# A nanobody against the helix and strand of an ACT domain

A histidine stands near the start of a helix, its ring available for packing and its backbone for hydrogen bonding. It marks a site that runs along that helix and through a loop to a strand. Our target is an ACT domain-containing protein from Peptoniphilus, possibly just one domain of it.

Here is the target: MKAVINIVGKDKVGIVHKSTGLLVKYGINIVDINQTIIDGYFNMIMIVDISKMSGSFDDLIHDYGKLEREIEVKIKVMHEDIFNAMHII

And here is the starting nanobody: QVQLQESGGGLVQAGGSLRLSCAASGRTSGILTMGWFRQAPGTEREFVAAISAIGTYTYYADSVKGRFTISIDKAKNTVYLQMNSLKPEDTAVYYCAALALRRSGSGHLYWGQGTQVTVSS

This is the structural model for those sequences.
């Protein structure tokens, strides 16, 4: 069971270290990570394994929403079920 | 590979303090975040605190905020947990954890062996 976390913004250091700090909080491994620069913005996409996470997926979403506001970035968190439903359609 | 060694556990009376240490060795250059978890018998392992490898960002479980302080000595790749105002419910095995990137682009949580903390009433 996986999720996709996409973060875009100017604060590369905050994006990398604060977002992965949240992964530690929930005991989540990174399956894959990609980092690029798009039009001067740092873009990070993580595929993460939530199969054995502590806490709930809703709590994770809530914490990333707080992070989005705190460091003024855009964060999208997508469960694999949403991705798989979109692929079917 | 990252290897983690905890120390500093022991027996302490309620209201007392302990300082835990965790030294990381091996391939430490990929470490992004280090932290502490704890597990009491019959419970799931729970998050306690985390700190970024650059020392700037910290996270705490609500149950320990204001009582515990996490810090890092970047030169020694060593994370510390200062535990003040200890309560019997803090009794657990405390595990050090490190999230580290591999060259493949994956990230892995590495775990220490654990150190026992016992808080007597």
């Amino acid at each position: 069971m996986k999720a996709v976390i996409n973060i875009v913004g100017k604060d590369k250091v905050g994006i990398v270290h604060k977002s992965t700090g949240l992964l530690v909080k929930y005991g989540i491994n990174i399956v894959d990570i990609n980092q690029t620069i798009i039009d001067g913005y740092f873009n990070m996409i993580m595929i993460v394994d939530i199969s054995k996470m502590s806490g709930s997926f809703d709590d994770l979403i809530h914490d990333y929403g707080k992070l989005e506001r705190e460091i003024e970035v855009k964060i999208k968190v997508m469960h694999e079920d949403i991705f798989n439903a979109m692929h079917i359609i | 590979q990252v290897q983690l060694q905890e120390s500093g556990g022991g027996l302490v009376q309620a209201g007392g303090s302990l300082r835990l240490s965790c030294a990381a060795s091996g391939r430490t250059s990929g470490i992004l975040t280090m932290g502490w978890f704890r597990q009491a018998p019959g419970t799931e392992r729970e998050f306690v605190a985390a700190i970024s490898a650059i020392g700037t960002y910290t996270y705490y479980a609500d149950s320990v905020k204001g009582r515990f302080t996490i810090s890092i000595d970047k030169a020694k790749n060593t994370v510390y947990l200062q535990m003040n105002s200890l309560k019997p419910e803090d009794t657990a095995v405390y595990y050090c954890a490190a999230l580290a990137l591999r060259r493949s682009g994956s990230g892995h949580l590495y775990w220490g062996q654990g150190t026992q903390v016992t808080v007597s009433s």

Every structure and outcome here comes from computer prediction, not measurement. Numbering runs sequentially along each chain, with no antibody scheme. Each mutant is built on, and compared with, the best design so far, which we call the template.

## The helix face

We begin with Y59E/G105Y. The binder's Tyr59, in CDR2, lies against the target's Lys18, Gly21 and Leu22 and hydrogen-bonds to the Lys18 backbone. Gly105, in CDR3, makes a backbone hydrogen bond with the target's Ile33. The pair is worth a look, because it is predicted to impair binding severely. No reliable pose emerges. A charge on a nonpolar patch or a ring beside the strand could be responsible.

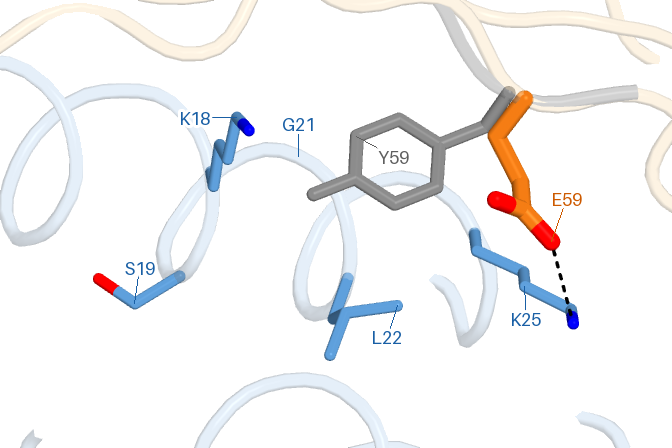
Y59E near the target's Lys18, Gly21 and Leu22, with the old side chain gray, the new one orange and target residues blue. Each close-up shows one of several predicted models, with close polar atoms joined by dashes; a bond that most other predictions lack is treated as absent in the text.

T33V/Y59R replaces the same tyrosine along with CDR1's Thr33, which rests on the target's Gly21 and Val24. Relative to the template, it probably binds far worse. The model cannot place it with confidence. Arginine may be a poor stand-in for a flat ring, but the lost threonine hydroxyl could matter too.

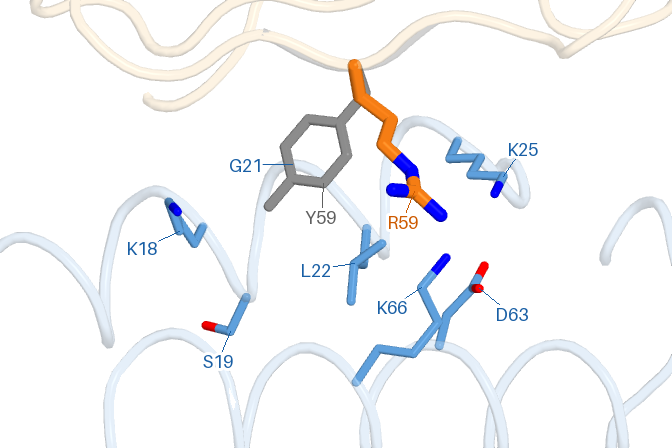
Y59R, overlaid on the template's pose, near the target's Lys18, Gly21 and Leu22.

A50I/A53L enlarges two CDR2 alanines that only graze the target's Val24 and His17, respectively. It would seem that this leaves predicted affinity much lower. With no dependable pose, we can only suspect crowding: a light contact need not mean spare room.

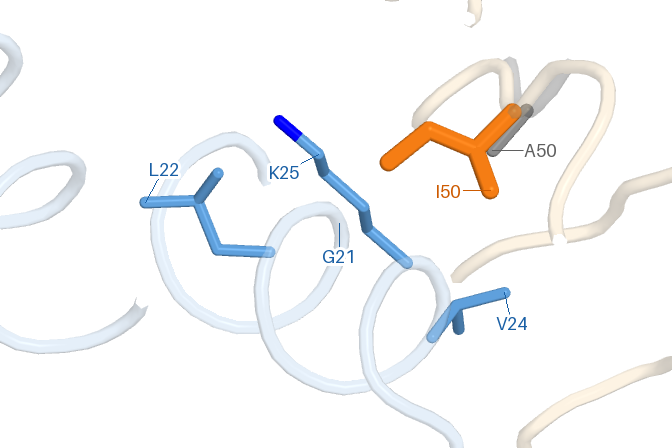
A50I, overlaid on the template's pose, near the target's Gly21 and Val24.

## CDR3 and the strand

In L32G/G107S, the binder gives up Leu32, which sits on the target's Thr20, and Gly107, whose backbone bonds to that of the target's Ile30. This mutant is predicted to reduce affinity sharply, and its placement becomes uncertain. Either the lost leucine packing or a new side chain beside the strand might explain it.

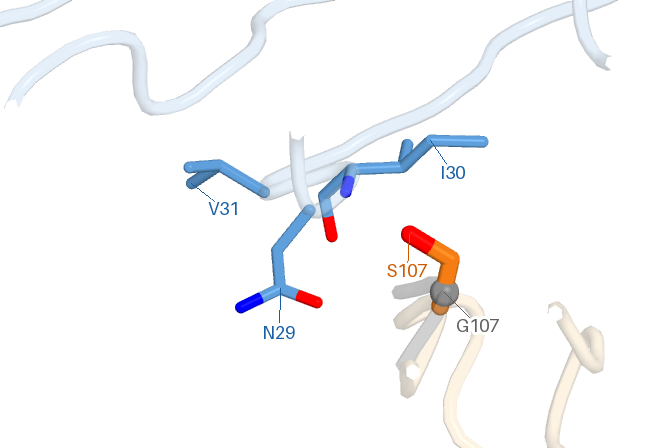
G107S, overlaid on the template's pose, near the target's Asn29, Ile30 and Val31.

G107D/L109A alters that glycine and the binder's Leu109, which covers the target's Gly27 and hydrogen-bonds through its backbone to Asn29. Under these substitutions, predicted affinity goes down steeply, with no convincing pose. Aspartate may disturb the backbone pairing, while alanine offers less surface for packing.

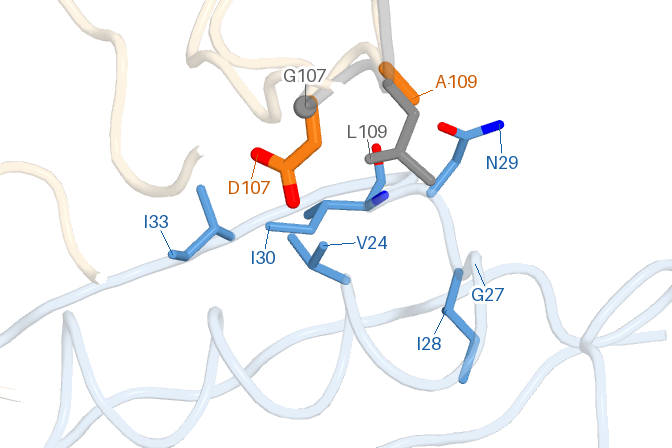
G107D/L109A, overlaid on the template's pose, near the target's Gly27, Asn29 and Ile30.

G107E/L109W puts larger residues at those same contacts with the target's Ile30, Gly27 and Asn29. It merits a look because it badly impairs modelled binding, again without a trustworthy pose. Shrinking and enlarging position 109 give the same result, which casts suspicion on the shared loss of Gly107.

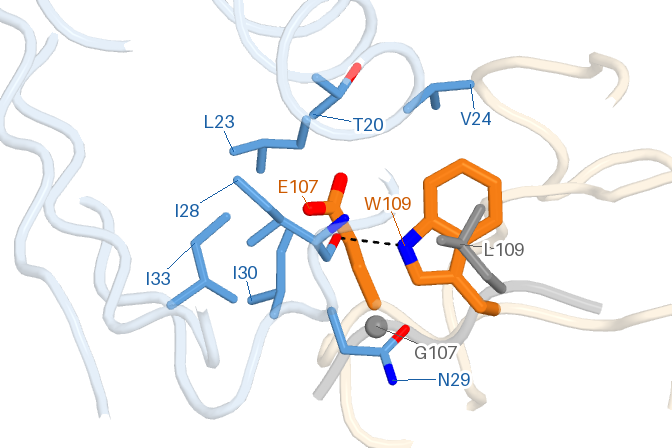
G107E/L109W near the target's Val24, Asn29 and Ile30.

G105F/G107W replaces both binder glycines that pair with the target's strand, at Ile33 and Ile30. Relative to the template, it probably binds much worse, and no pose is well supported. Glycine allows close approach and backbone angles that aromatic residues struggle to match.

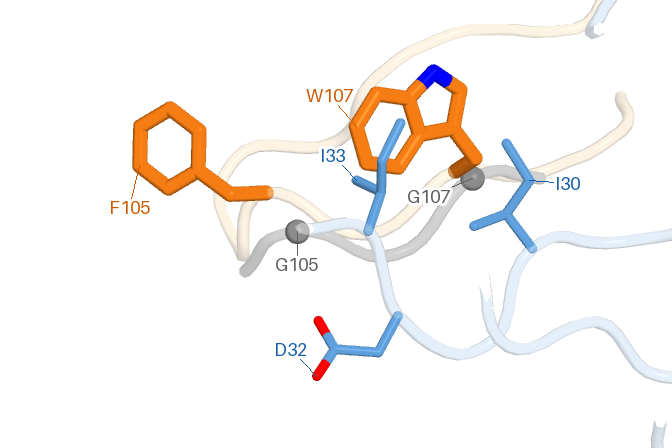
G105F/G107W, overlaid on the template's pose, near the target's Ile30, Asp32 and Ile33.

R102Q changes a CDR3 arginine with no lasting target contact. It would seem to leave predicted affinity about where it was. Glutamine makes no steady contact either, so the charge appears dispensable. We keep the template.

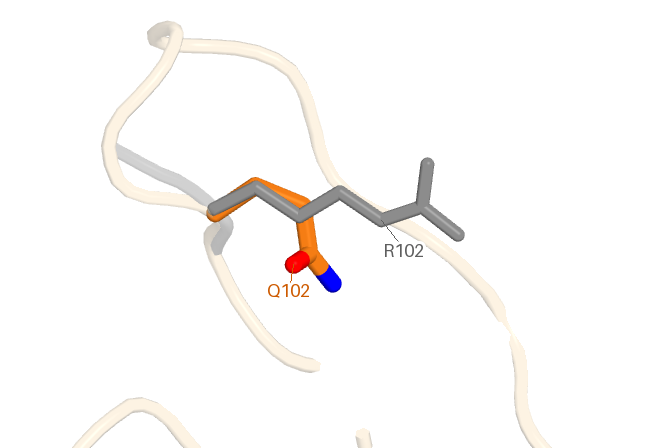
R102Q, with no target residue close enough to draw.

A100S/L109I changes the binder's Ala100, which has no steady partner, and Leu109, over the target's Gly27. The pair is predicted to enhance affinity and becomes our template. Ile109 keeps the Gly27 contact and the Asn29 hydrogen bond, and adds packing on the target's Ile28. Its branched shape may fit this loop better, although Ser100, still without a partner, could help by shaping CDR3.

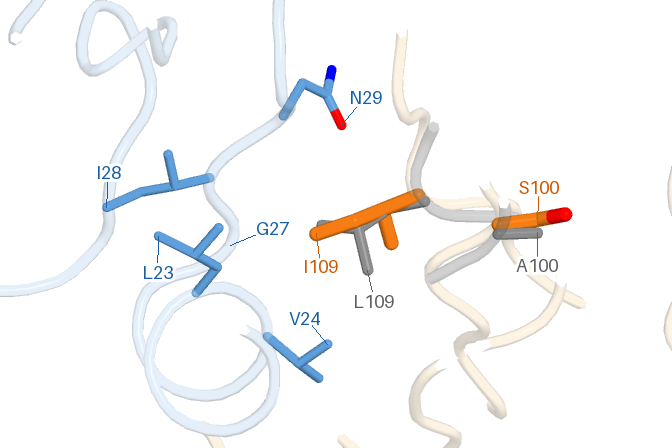
A100S/L109I near the target's Gly27, Ile28 and Asn29.

## Along the helix and its flanks

Y59F removes only the hydroxyl of the binder's Tyr59, which bonds to the target's Lys18 backbone while the ring covers Gly21 and Leu22. Under Y59F, predicted affinity goes up, and we carry it forward. Phe59 loses the hydrogen bond but packs against all of these residues. A helical carbonyl usually has a partner already, so the hydroxyl may not have repaid the cost of burying it.

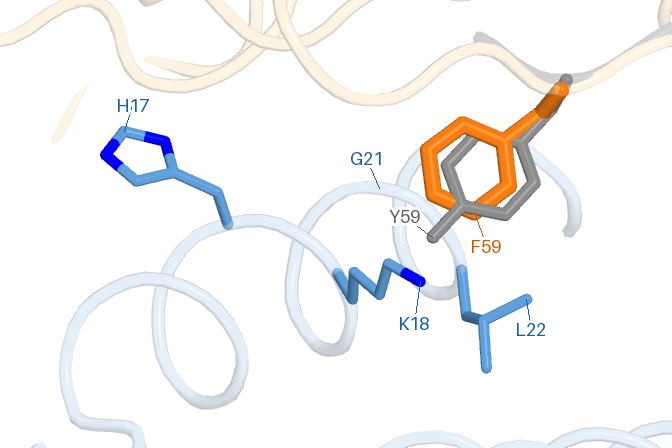
Y59F beside the target's Lys18, Gly21 and Leu22.

A50Q/G107Y changes the binder's Ala50, brushing the target's Val24, and Gly107, paired with its Ile30. This one is instructive because it is expected to impair binding greatly. The model finds no credible pose, and added bulk at either position could be the cause.

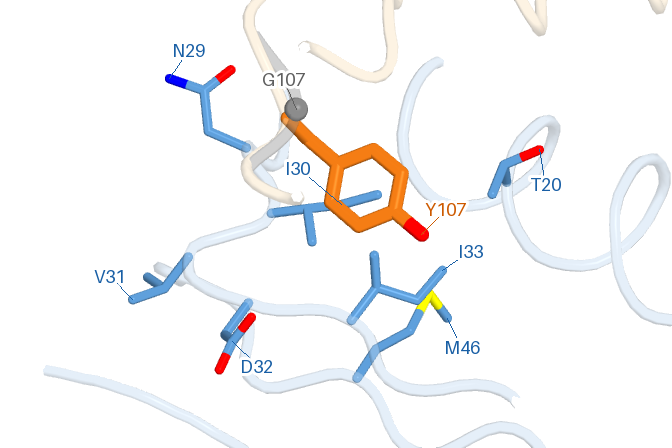
G107Y, overlaid on the template's pose, near the target's Ile30, Val31 and Ile33.

L32F replaces the binder leucine now nestled against the target's Val16 and Thr20. Relative to the template, it probably binds far worse. Phe32 retains Val16 and reaches His17, but loses Thr20. The rigid ring may fit this stretch of helix less well than a branched chain does.

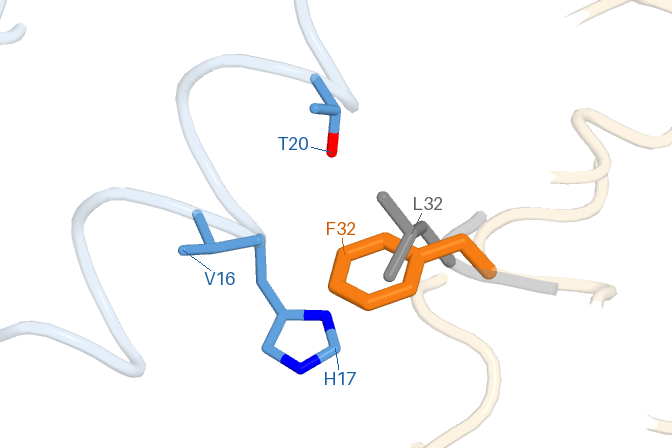
L32F beside the target's Val16, His17 and Thr20.

T56G/Y57M changes the binder's Thr56, which has no steady contact, and Tyr57, which lies on the target's Gly14, His17 and Lys18. It would seem that the pair leaves predicted affinity higher, so it becomes the template. Met57 keeps Lys18 and reaches Leu67 and Glu70 on another target helix, while Gly56 has no steady partner.

Elsewhere, the binder's Phe59 loses Lys18, its Leu32 gains His17, and its Thr33 gains hydrogen bonds to the target's Thr20 and His17 backbone. A flexible methionine, a freer loop, or both may let the nanobody settle more snugly.

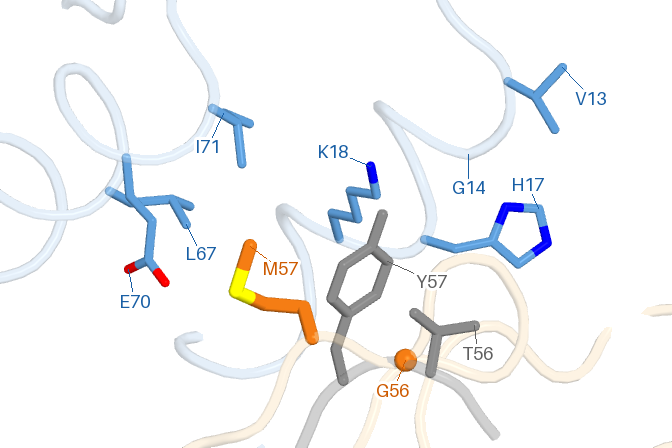
T56G/Y57M near the target's His17, Lys18, Leu67 and Glu70.

## The strand edge and the helix centre

S106W replaces a CDR3 serine that just skims the target's Ile30 and Val31. It is predicted to reduce affinity drastically, leaving no reliable pose. A large ring between the two glycines may disrupt their pairing with the strand.

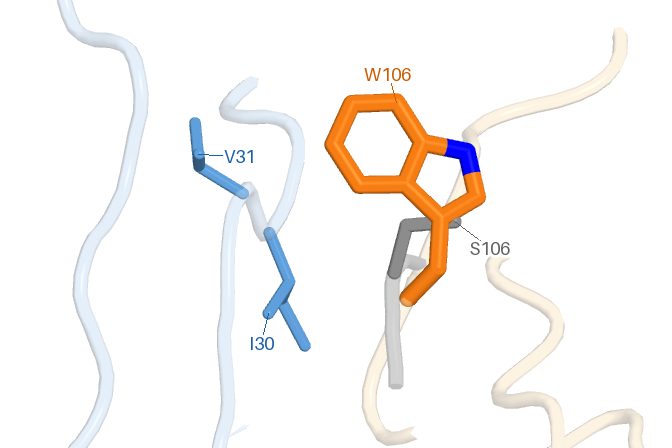
S106W near the target's Ile30 and Val31.

A50R/S106Y changes that serine together with the binder's Ala50, which lightly touches the target's Gly21 and Val24. Under this pair, computed affinity goes far down and the pose is unresolved. That fits limited room at either position.

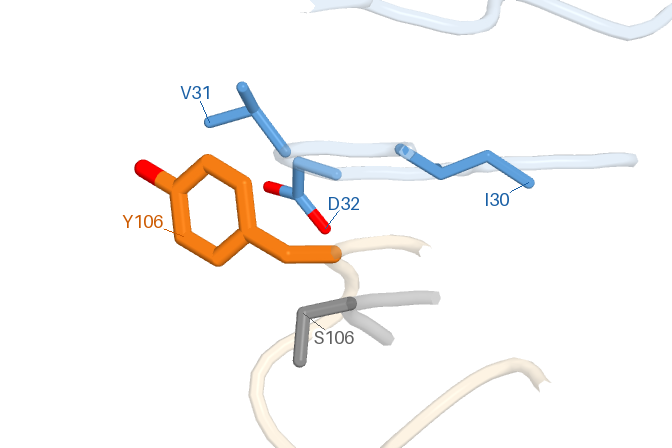
S106Y, overlaid on the template's pose, near the target's Ile30, Val31 and Asp32.

T33V/F59Y moves a hydroxyl from one binder position to another. Thr33 hydrogen-bonds to the target's Thr20 and the backbones of His17 and Gly21, while Phe59 covers Gly21, Leu22 and Leu67. The mutant is worth a look, because it is predicted to impair binding heavily.

Val33 keeps the packing on Thr20, Gly21 and Val24 but loses the hydrogen bonds. Tyr59 regains its Lys18 bond and gives up Leu67, and the binder's Ile54 loses the target's Gly14. Both substitutions plausibly contribute.

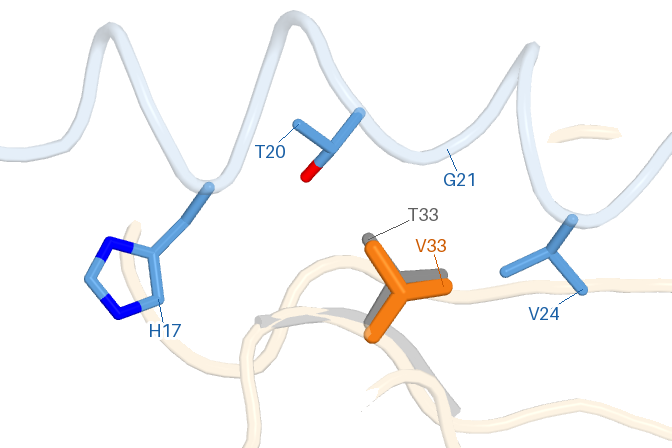
T33V beside the target's His17, Thr20, Gly21 and Val24.

## What the target wants

The best design carries T56G/Y57M/Y59F/A100S/L109I. It has a confidently modelled interface and is predicted to bind far better than the start.

Its sequence is: QVQLQESGGGLVQAGGSLRLSCAASGRTSGILTMGWFRQAPGTEREFVAAISAIGGMTFYADSVKGRFTISIDKAKNTVYLQMNSLKPEDTAVYYCAALSLRRSGSGHIYWGQGTQVTVSS

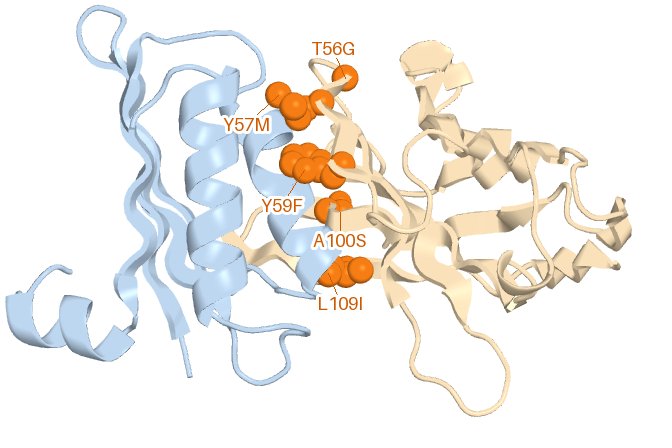
The final complex, with the target pale blue, the binder pale orange and side chains that differ from the start as orange spheres.

Along the target's helix from Val16 to Lys25, the predictions favor close, mostly nonpolar packing. That means leucine at binder position 32, phenylalanine at 59, and methionine at 57, tested only alongside Gly56. Threonine at 33 supplies hydrogen bonds. The binder's Phe37, Phe47, Ser52, Ile54 and Leu99 also cover this face, though none is varied here.

At the target's strand and loop, the predictions favor backbone pairing through Gly105 and Gly107, a small residue at 106, and isoleucine at 109, introduced alongside Ser100.

They disfavor aromatic rings at binder positions 32 and 106. On the weaker evidence of paired substitutions, they also argue against charge at 59, bulk at 50 or 53, valine at 33, and replacing either strand-pairing glycine.